The target was the bleomycin resistance protein from Ponticaulis, possibly a single domain of it: MATPNLPSNDFDRTEAFYGSLGFETRYRDQGWMILKRGDLIIEFFPMKIDPTESWFSVCFRVDDLDKLRADFAKAPVPEELKPAMRFGNIKTEPHGIRLFYLSDPDGSLIRAIDNTYES

The starting design was a helical minibinder of 94 residues: SLKYFKMVEETRKKVKKAVDEGKKGEAENYVQQIMSMLTHAEYNVHEDPNDKDAKEDLRLAIEQGKQLKKELPDFLKGLGFERLLKEVEPALYN

In silico complex, binder last:
Amino acid sequence: MATPNLPSNDFDRTEAFYGSLGFETRYRDQGWMILKRGDLIIEFFPMKIDPTESWFSVCFRVDDLDKLRADFAKAPVPEELKPAMRFGNIKTEPHGIRLFYLSDPDGSLIRAIDNTYES
Amino acid sequence: SLKYFKMVEETRKKVKKAVDEGKKGEAENYVQQIMSMLTHAEYNVHEDPNDKDAKEDLRLAIEQGKQLKKELPDFLKGLGFERLLKEVEPALYN
Repeated sequence: MATPNLPSNDFDRTEAFYGSLGFETRYRDQGWMILKRGDLIIEFFPMKIDPTESWFSVCFRVDDLDKLRADFAKAPVPEELKPAMRFGNIKTEPHGIRLFYLSDPDGSLIRAIDNTYES
Repeated sequence: SLKYFKMVEETRKKVKKAVDEGKKGEAENYVQQIMSMLTHAEYNVHEDPNDKDAKEDLRLAIEQGKQLKKELPDFLKGLGFERLLKEVEPALYN
């Protein structure tokens, strides 16, 4: 079984950020953390990382992209974490692909994409 | 700069080396890294569609992904690579 594995400089901060987005902590110790929101599962490992140099990402493939974005838009994200979030609007690509992005506090890129896109 | 093109190019060589050495788990991990790098390159274009350097970076990174598909088509089946490659390319035309 393969799940996305993302770095975290600070599990407390990661847990607070994703928790504000509706993720629940399914497991946590000093070396590993698992967060879950419905069918979305992300695992975290401790790593000192410069957020501006991160290439880590996770893809959220969802049936209702508008609802996901609306839920995230009204989420109680801690104020000190908002500047790095870079919360994007939904973009429609050529060929009908719909997606939006945001970054977590450690620079990992969330790519949320609508399952209903077409070429 | 061409940050993601260079990272994808280097990592593509690691995929091929790992496959040649029979290290399939390691090769799959490198493919996942390339997919994340392509995602970041796509994001940079969406953030500023007029940024010619970001577009060139994405374009060249996609070329490296297409080369990997040409080199290892059977290995890449089922990894989501071809789908992601198709999904990121439209950003070049915004």

Binder helix 2 lay across the target's strands, running from the loop bearing target W55 past L109 and Y101 toward E93. Helix 1 reached target E53 and W55, while helix 4 met target R61, R111 and P94. All structures and statements about binding here came from computation, with no experimental measurement behind them. Each step was compared with the template, the best design up to that point.

## Step 1: E47L

E47L, on helix 2, ranked worse. The glutamate had formed a salt bridge with target R86, which leucine cannot do, and the variant could not be placed reliably. The lost charge pair may have been responsible.

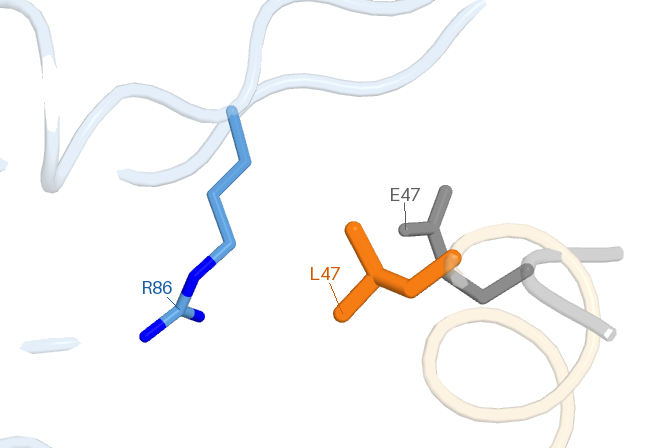
E47L near target R86, with the old side chain in gray, the new one in orange and target residues in blue. Only one of the repeated predictions is pictured each time, with dashes for its possible hydrogen bonds; the text follows the consensus of the predictions, so the two can differ.

## Step 2: M7N

M7N, on helix 1, was predicted to be harmless but no improvement. Methionine had rested against target W55, whereas the shorter, polar asparagine made no lasting contact. Binder H46 gained contacts with target L99 and Y101, and binder P90 left target P94. The methionine contact seemed dispensable, though the template was kept.

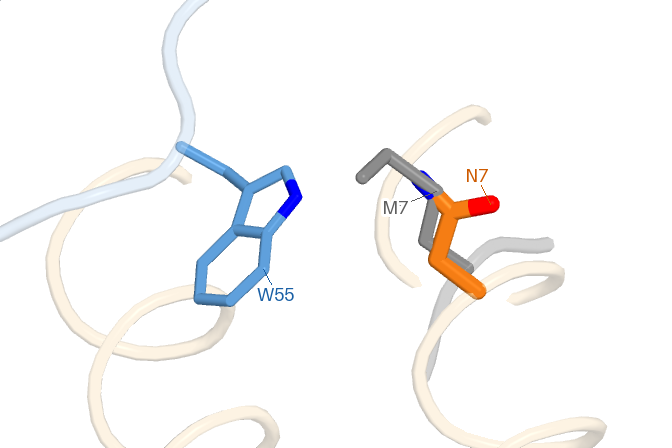
M7N beside target W55.

## Step 3: H40K, Y43W, H46E

Together, H40K, Y43W and H46E came out far behind in the prediction, with no dependable binding position. On helix 2, H40 had hydrogen-bonded to the backbone of target W55 and F56, Y43 had covered target Y101 and L109, and H46 had bonded to target E93. A glutamate facing E93 could have been repelled, but the three effects could not be separated.

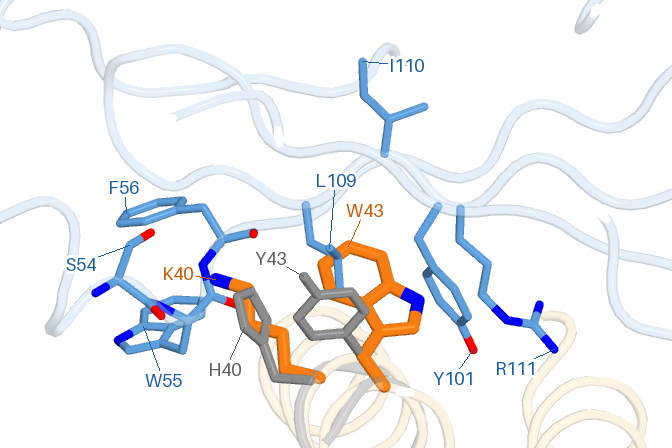
Y43W and H40K, overlaid on the earlier pose, near target W55, F56, Y101 and L109.

## Step 4: S36H, E42W, V88I

S36H, E42W and V88I were expected to reduce affinity sharply, and the docking was uncertain. Binder S36 had fitted against target W55 and F56 while bonding to S57. Binder E42 had engaged target Y101 and R111, which binder V88 only grazed. Larger rings on helix 2 may have crowded the interface as well as removing polar bonds.

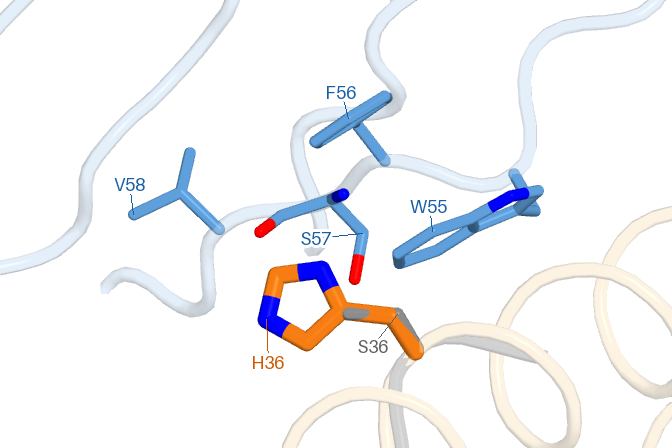
S36H, overlaid on the earlier pose, near target W55, F56 and S57.

## Step 5: L84Y, E87T, P90R

The helix 4 mutations L84Y, E87T and P90R ranked far worse, leaving the complex poorly defined. Binder E87 had bridged target R61 and R111, binder P90 had touched target P94, and binder L84 had been marginal. Removing an acid and adding a base near two target arginines plausibly hurt.

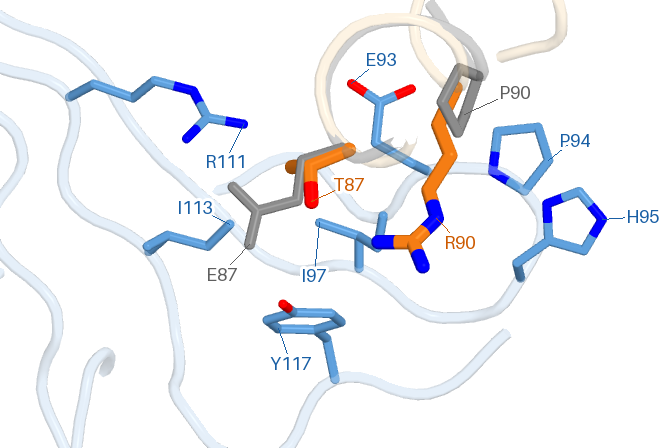
E87T and P90R, overlaid on the earlier pose, near target E93, P94, R111 and I113.

## Step 6: S36Y, E42P, H46L

The variant with S36Y, E42P and H46L was far inferior by the score and had no trustworthy pose. It replaced the helix 2 side chains that had bonded to target S57, Y101, R111 and E93. Proline also tends to break helices, and tyrosine may have been too large for the serine's place.

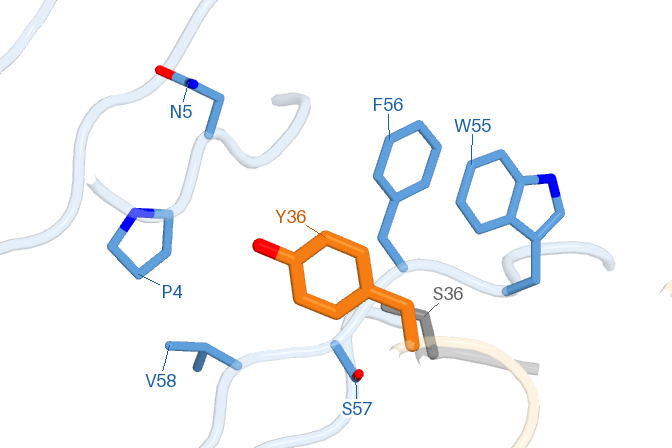
S36Y, overlaid on the earlier pose, near target W55, F56 and S57.

## Step 7: K3R

K3R, on helix 1, was expected to enhance affinity greatly. Lysine had made a salt bridge with target E53. Arginine kept it, lay against that residue and added a hydrogen bond to its backbone. The broad guanidinium group offers several donors, which probably let it hold side chain and backbone together. This variant became the template.

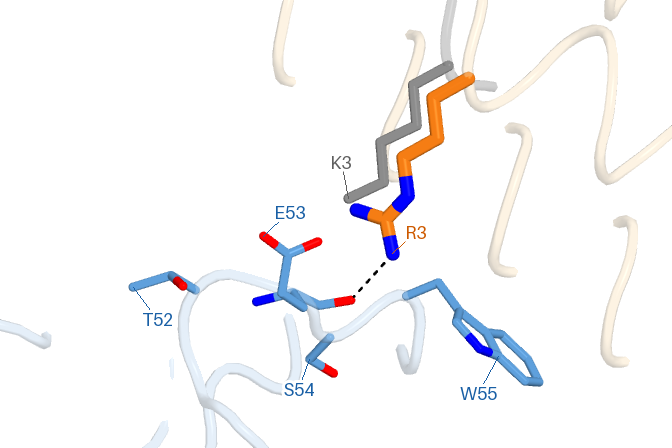
K3R near target T52, E53, S54 and W55.

## Step 8: R3N, M7E, R83L

R3N, M7E and R83L were predicted to be very harmful as a set, and no reliable complex emerged. The binder gave up the arginine holding target E53, the methionine against target W55, and a helix 4 arginine close to the like-charged target R61. Losing R3 was a reasonable suspect, though it was not isolated.

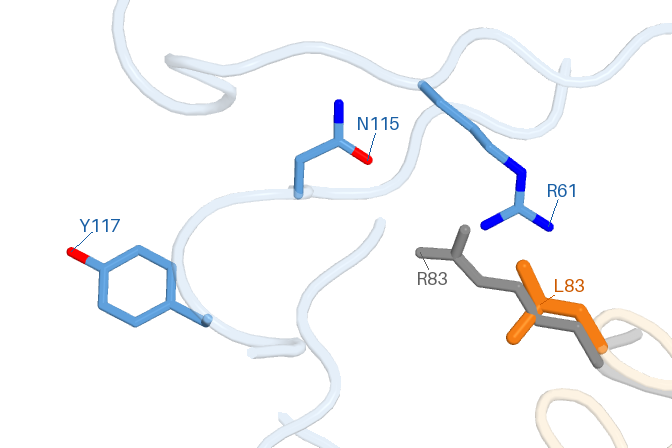
R83L near target R61, N115 and Y117.

## Step 9: H40R

H40R came out behind in the prediction. Histidine had touched target W55 and L109 and bonded to the F56 backbone. Arginine kept L109 and bonded to the backbone of target S54 and G107, but lost W55 and F56. Binder R3 also lost its backbone bond to target E53. The new bonds apparently did not repay these losses.

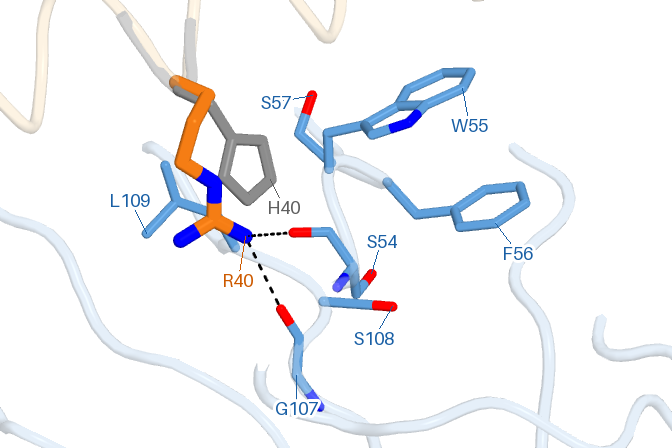
H40R among target S54, W55, F56, G107 and L109.

## Step 10: L84M, E87L, N94K

L84M, E87L and N94K ranked far worse, without a credible docked position. Leucine could not replace the salt bridges from binder E87 to target R61 and R111. Binder N94, the last residue, had bonded to target E93 in this template, while binder L84 had hardly reached the target. The missing acid was a likely contributor.

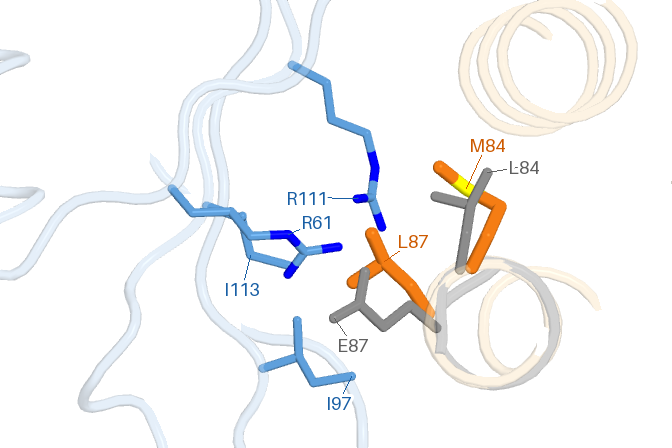
E87L and L84M, overlaid on the earlier pose, near target R61, I97, R111 and I113.

## Step 11: E42Q, E87L, N94I

A large drop in affinity was expected for E42Q, E87L and N94I, and the binder's placement was unresolved. Both binder glutamates that had paired with target R111 were gone, as was the asparagine that had bonded to target E93. The loss of charge complementarity could explain the result.

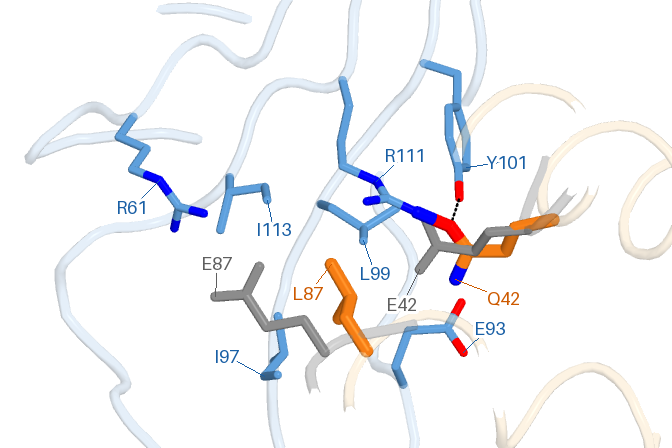
E87L and E42Q near target R61, E93, Y101 and R111.

## Step 12: Y43K, E87Q, N94M

Y43K, E87Q and N94M fell far behind in the prediction, with no convincing pose. Binder Y43 had lain against target R86, Y101 and L109, a patch probably ill suited to a positive lysine. Glutamine kept roughly the shape of binder E87 without its charge, and methionine removed the amide that had bonded to target E93. No single cause could be assigned.

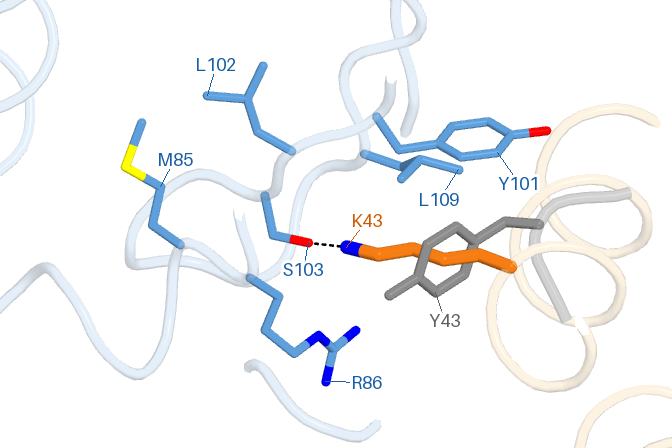
Y43K near target R86, Y101 and L109.

## Step 13: Y4F

Y4F, on helix 1, ranked about the same. Tyrosine had only brushed target S54 and W55. Phenylalanine settled against W55, but binder R3 lost its backbone bond to target E53, so gain and loss may have cancelled. The template was unchanged.

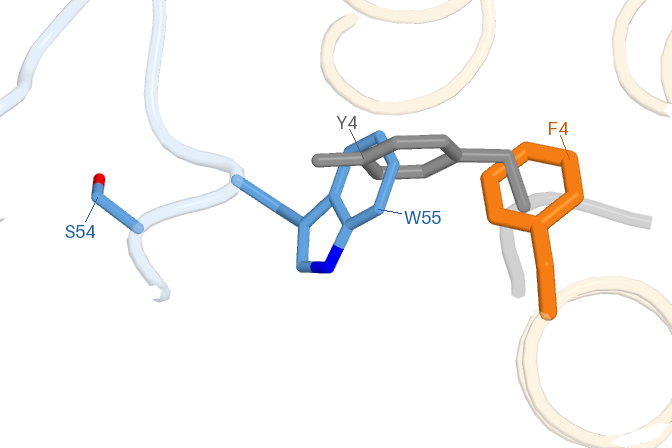
Y4F beside target S54 and W55.

## Step 14: N29Q

N29Q was predicted to be neutral and was not adopted. Neither amide at this helix 2 position made a persistent contact with the target, so the extra methylene presumably had little to act on.

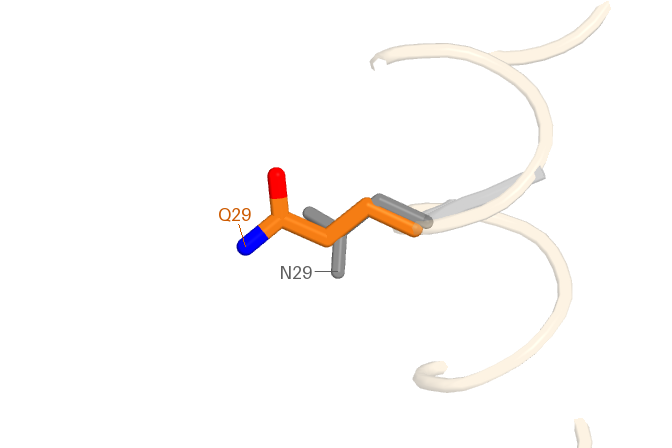
N29Q, with no target residue close enough to draw.

## Step 15: H40R, R83L, P90V

H40R, R83L and P90V together were far superior by the score. Binder R40 now bonded to the backbone of target S54, F56 and G107 while retaining the W55 and L109 contacts. On helix 4, L83 stayed against target R61 without the like charge, and V90 met target E93, P94 and I97, where proline had touched H95. Binder Y4 gained target W55, although binder R3 lost its salt bridge, and binder Y43 and E87 lost close contact with target R86 and I97, respectively.

Because H40R alone had ranked worse, the gain seemed to depend on one or both helix 4 mutations, perhaps through reduced repulsion and a better seating of the binder. All three were carried into the new template.

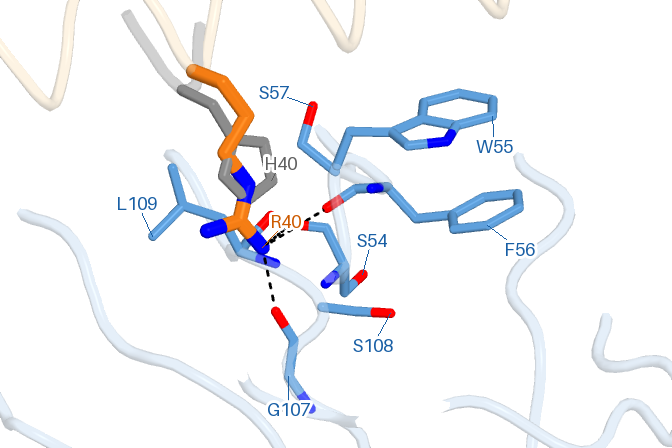
H40R among target S54, W55, F56, G107 and L109.

## Step 16: Y4I, R40E, L84Q

Y4I, R40E and L84Q were expected to reduce affinity severely, and the pose became unreliable. Glutamate could not donate the hydrogen bonds that binder R40 had made to the target backbone. Isoleucine removed a ring lying against target W55, while binder L84 had only skimmed target R61 and R111. The charge reversal was the likeliest cause, though it was not tested alone.

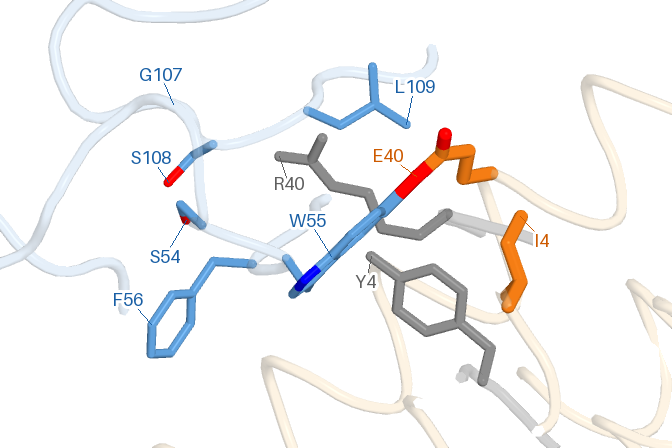
R40E and Y4I near target S54, W55, F56 and G107.

## Step 17: E47L

This time E47L ranked level with the template, which was retained. Binder E47 no longer had a stable partner, and leucine found none. Binder H46 traded a contact with target L99 for one with E93. The contrast with step 1 suggested that the glutamate mattered only while it reached target R86.

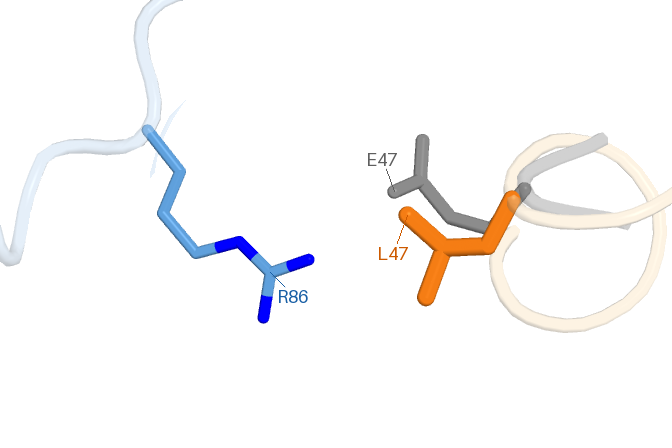
E47L near target R86.

## Step 18: Q33M

Q33M, on helix 2, was predicted to be harmless, with no gain to carry forward. Glutamine and methionine both leaned on target W55, suggesting that a flexible chain of this length served whether or not its tip was polar.

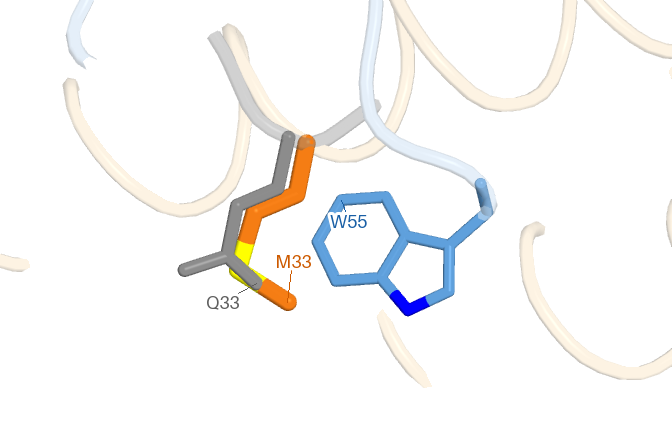
Q33M beside target W55.

## Step 19: E42H

E42H was inferior by the score. Glutamate had bonded to target Y101 and paired with R111, despite lying near the like-charged E93. Histidine bonded to E93 and Y101 but lost the salt bridge. Binder H46 lost its own bonds to those two residues while gaining a backbone bond with target K91, and binder V90 left target E93. These losses apparently outweighed the relief of repulsion.

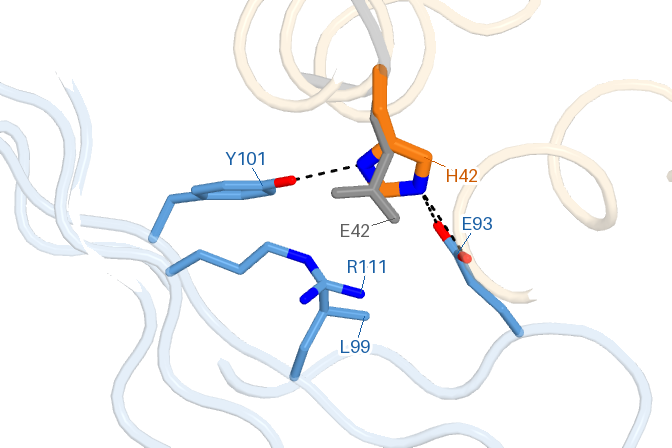
E42H among target E93, L99, Y101 and R111.

## The final design and what the target favored

The best design was the template from step 15, carrying K3R, H40R, R83L and P90V: SLRYFKMVEETRKKVKKAVDEGKKGEAENYVQQIMSMLTRAEYNVHEDPNDKDAKEDLRLAIEQGKQLKKELPDFLKGLGFELLLKEVEVALYN

It ranked far better than the start, and its interface was predicted with confidence.

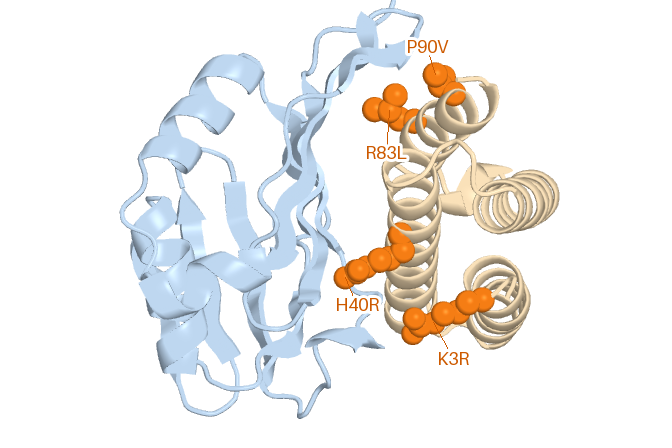
The final complex, with the target in pale blue, the binder in pale orange and side chains that differ from the start as orange spheres.

Around target W55, the predictions favored hydrogen-bond donors that reached the backbone: arginine at binder position 3 for target E53, and arginine at 40 for target S54, F56 and G107, the latter only alongside the helix 4 mutations. Binder residues 4, 7, 33, 36 and 37 surrounded the tryptophan, with some latitude at 4, 7 and 33.

Across the strands, the favored design kept acids at binder 42 and 87 facing target R111 and R61, tyrosine at 43 over target Y101 and L109, and histidine at 46 bonding to target E93 and Y101. It also had nonpolar residues at binder 83, beside target R61, and at 90, against target P94 and I97.

The predictions disfavored removing either acid, placing a bulky ring at 36, putting an acid at 40, or replacing Y43 or H46. Apart from E42H, those warnings came from combined mutations, so they were less certain for any one position.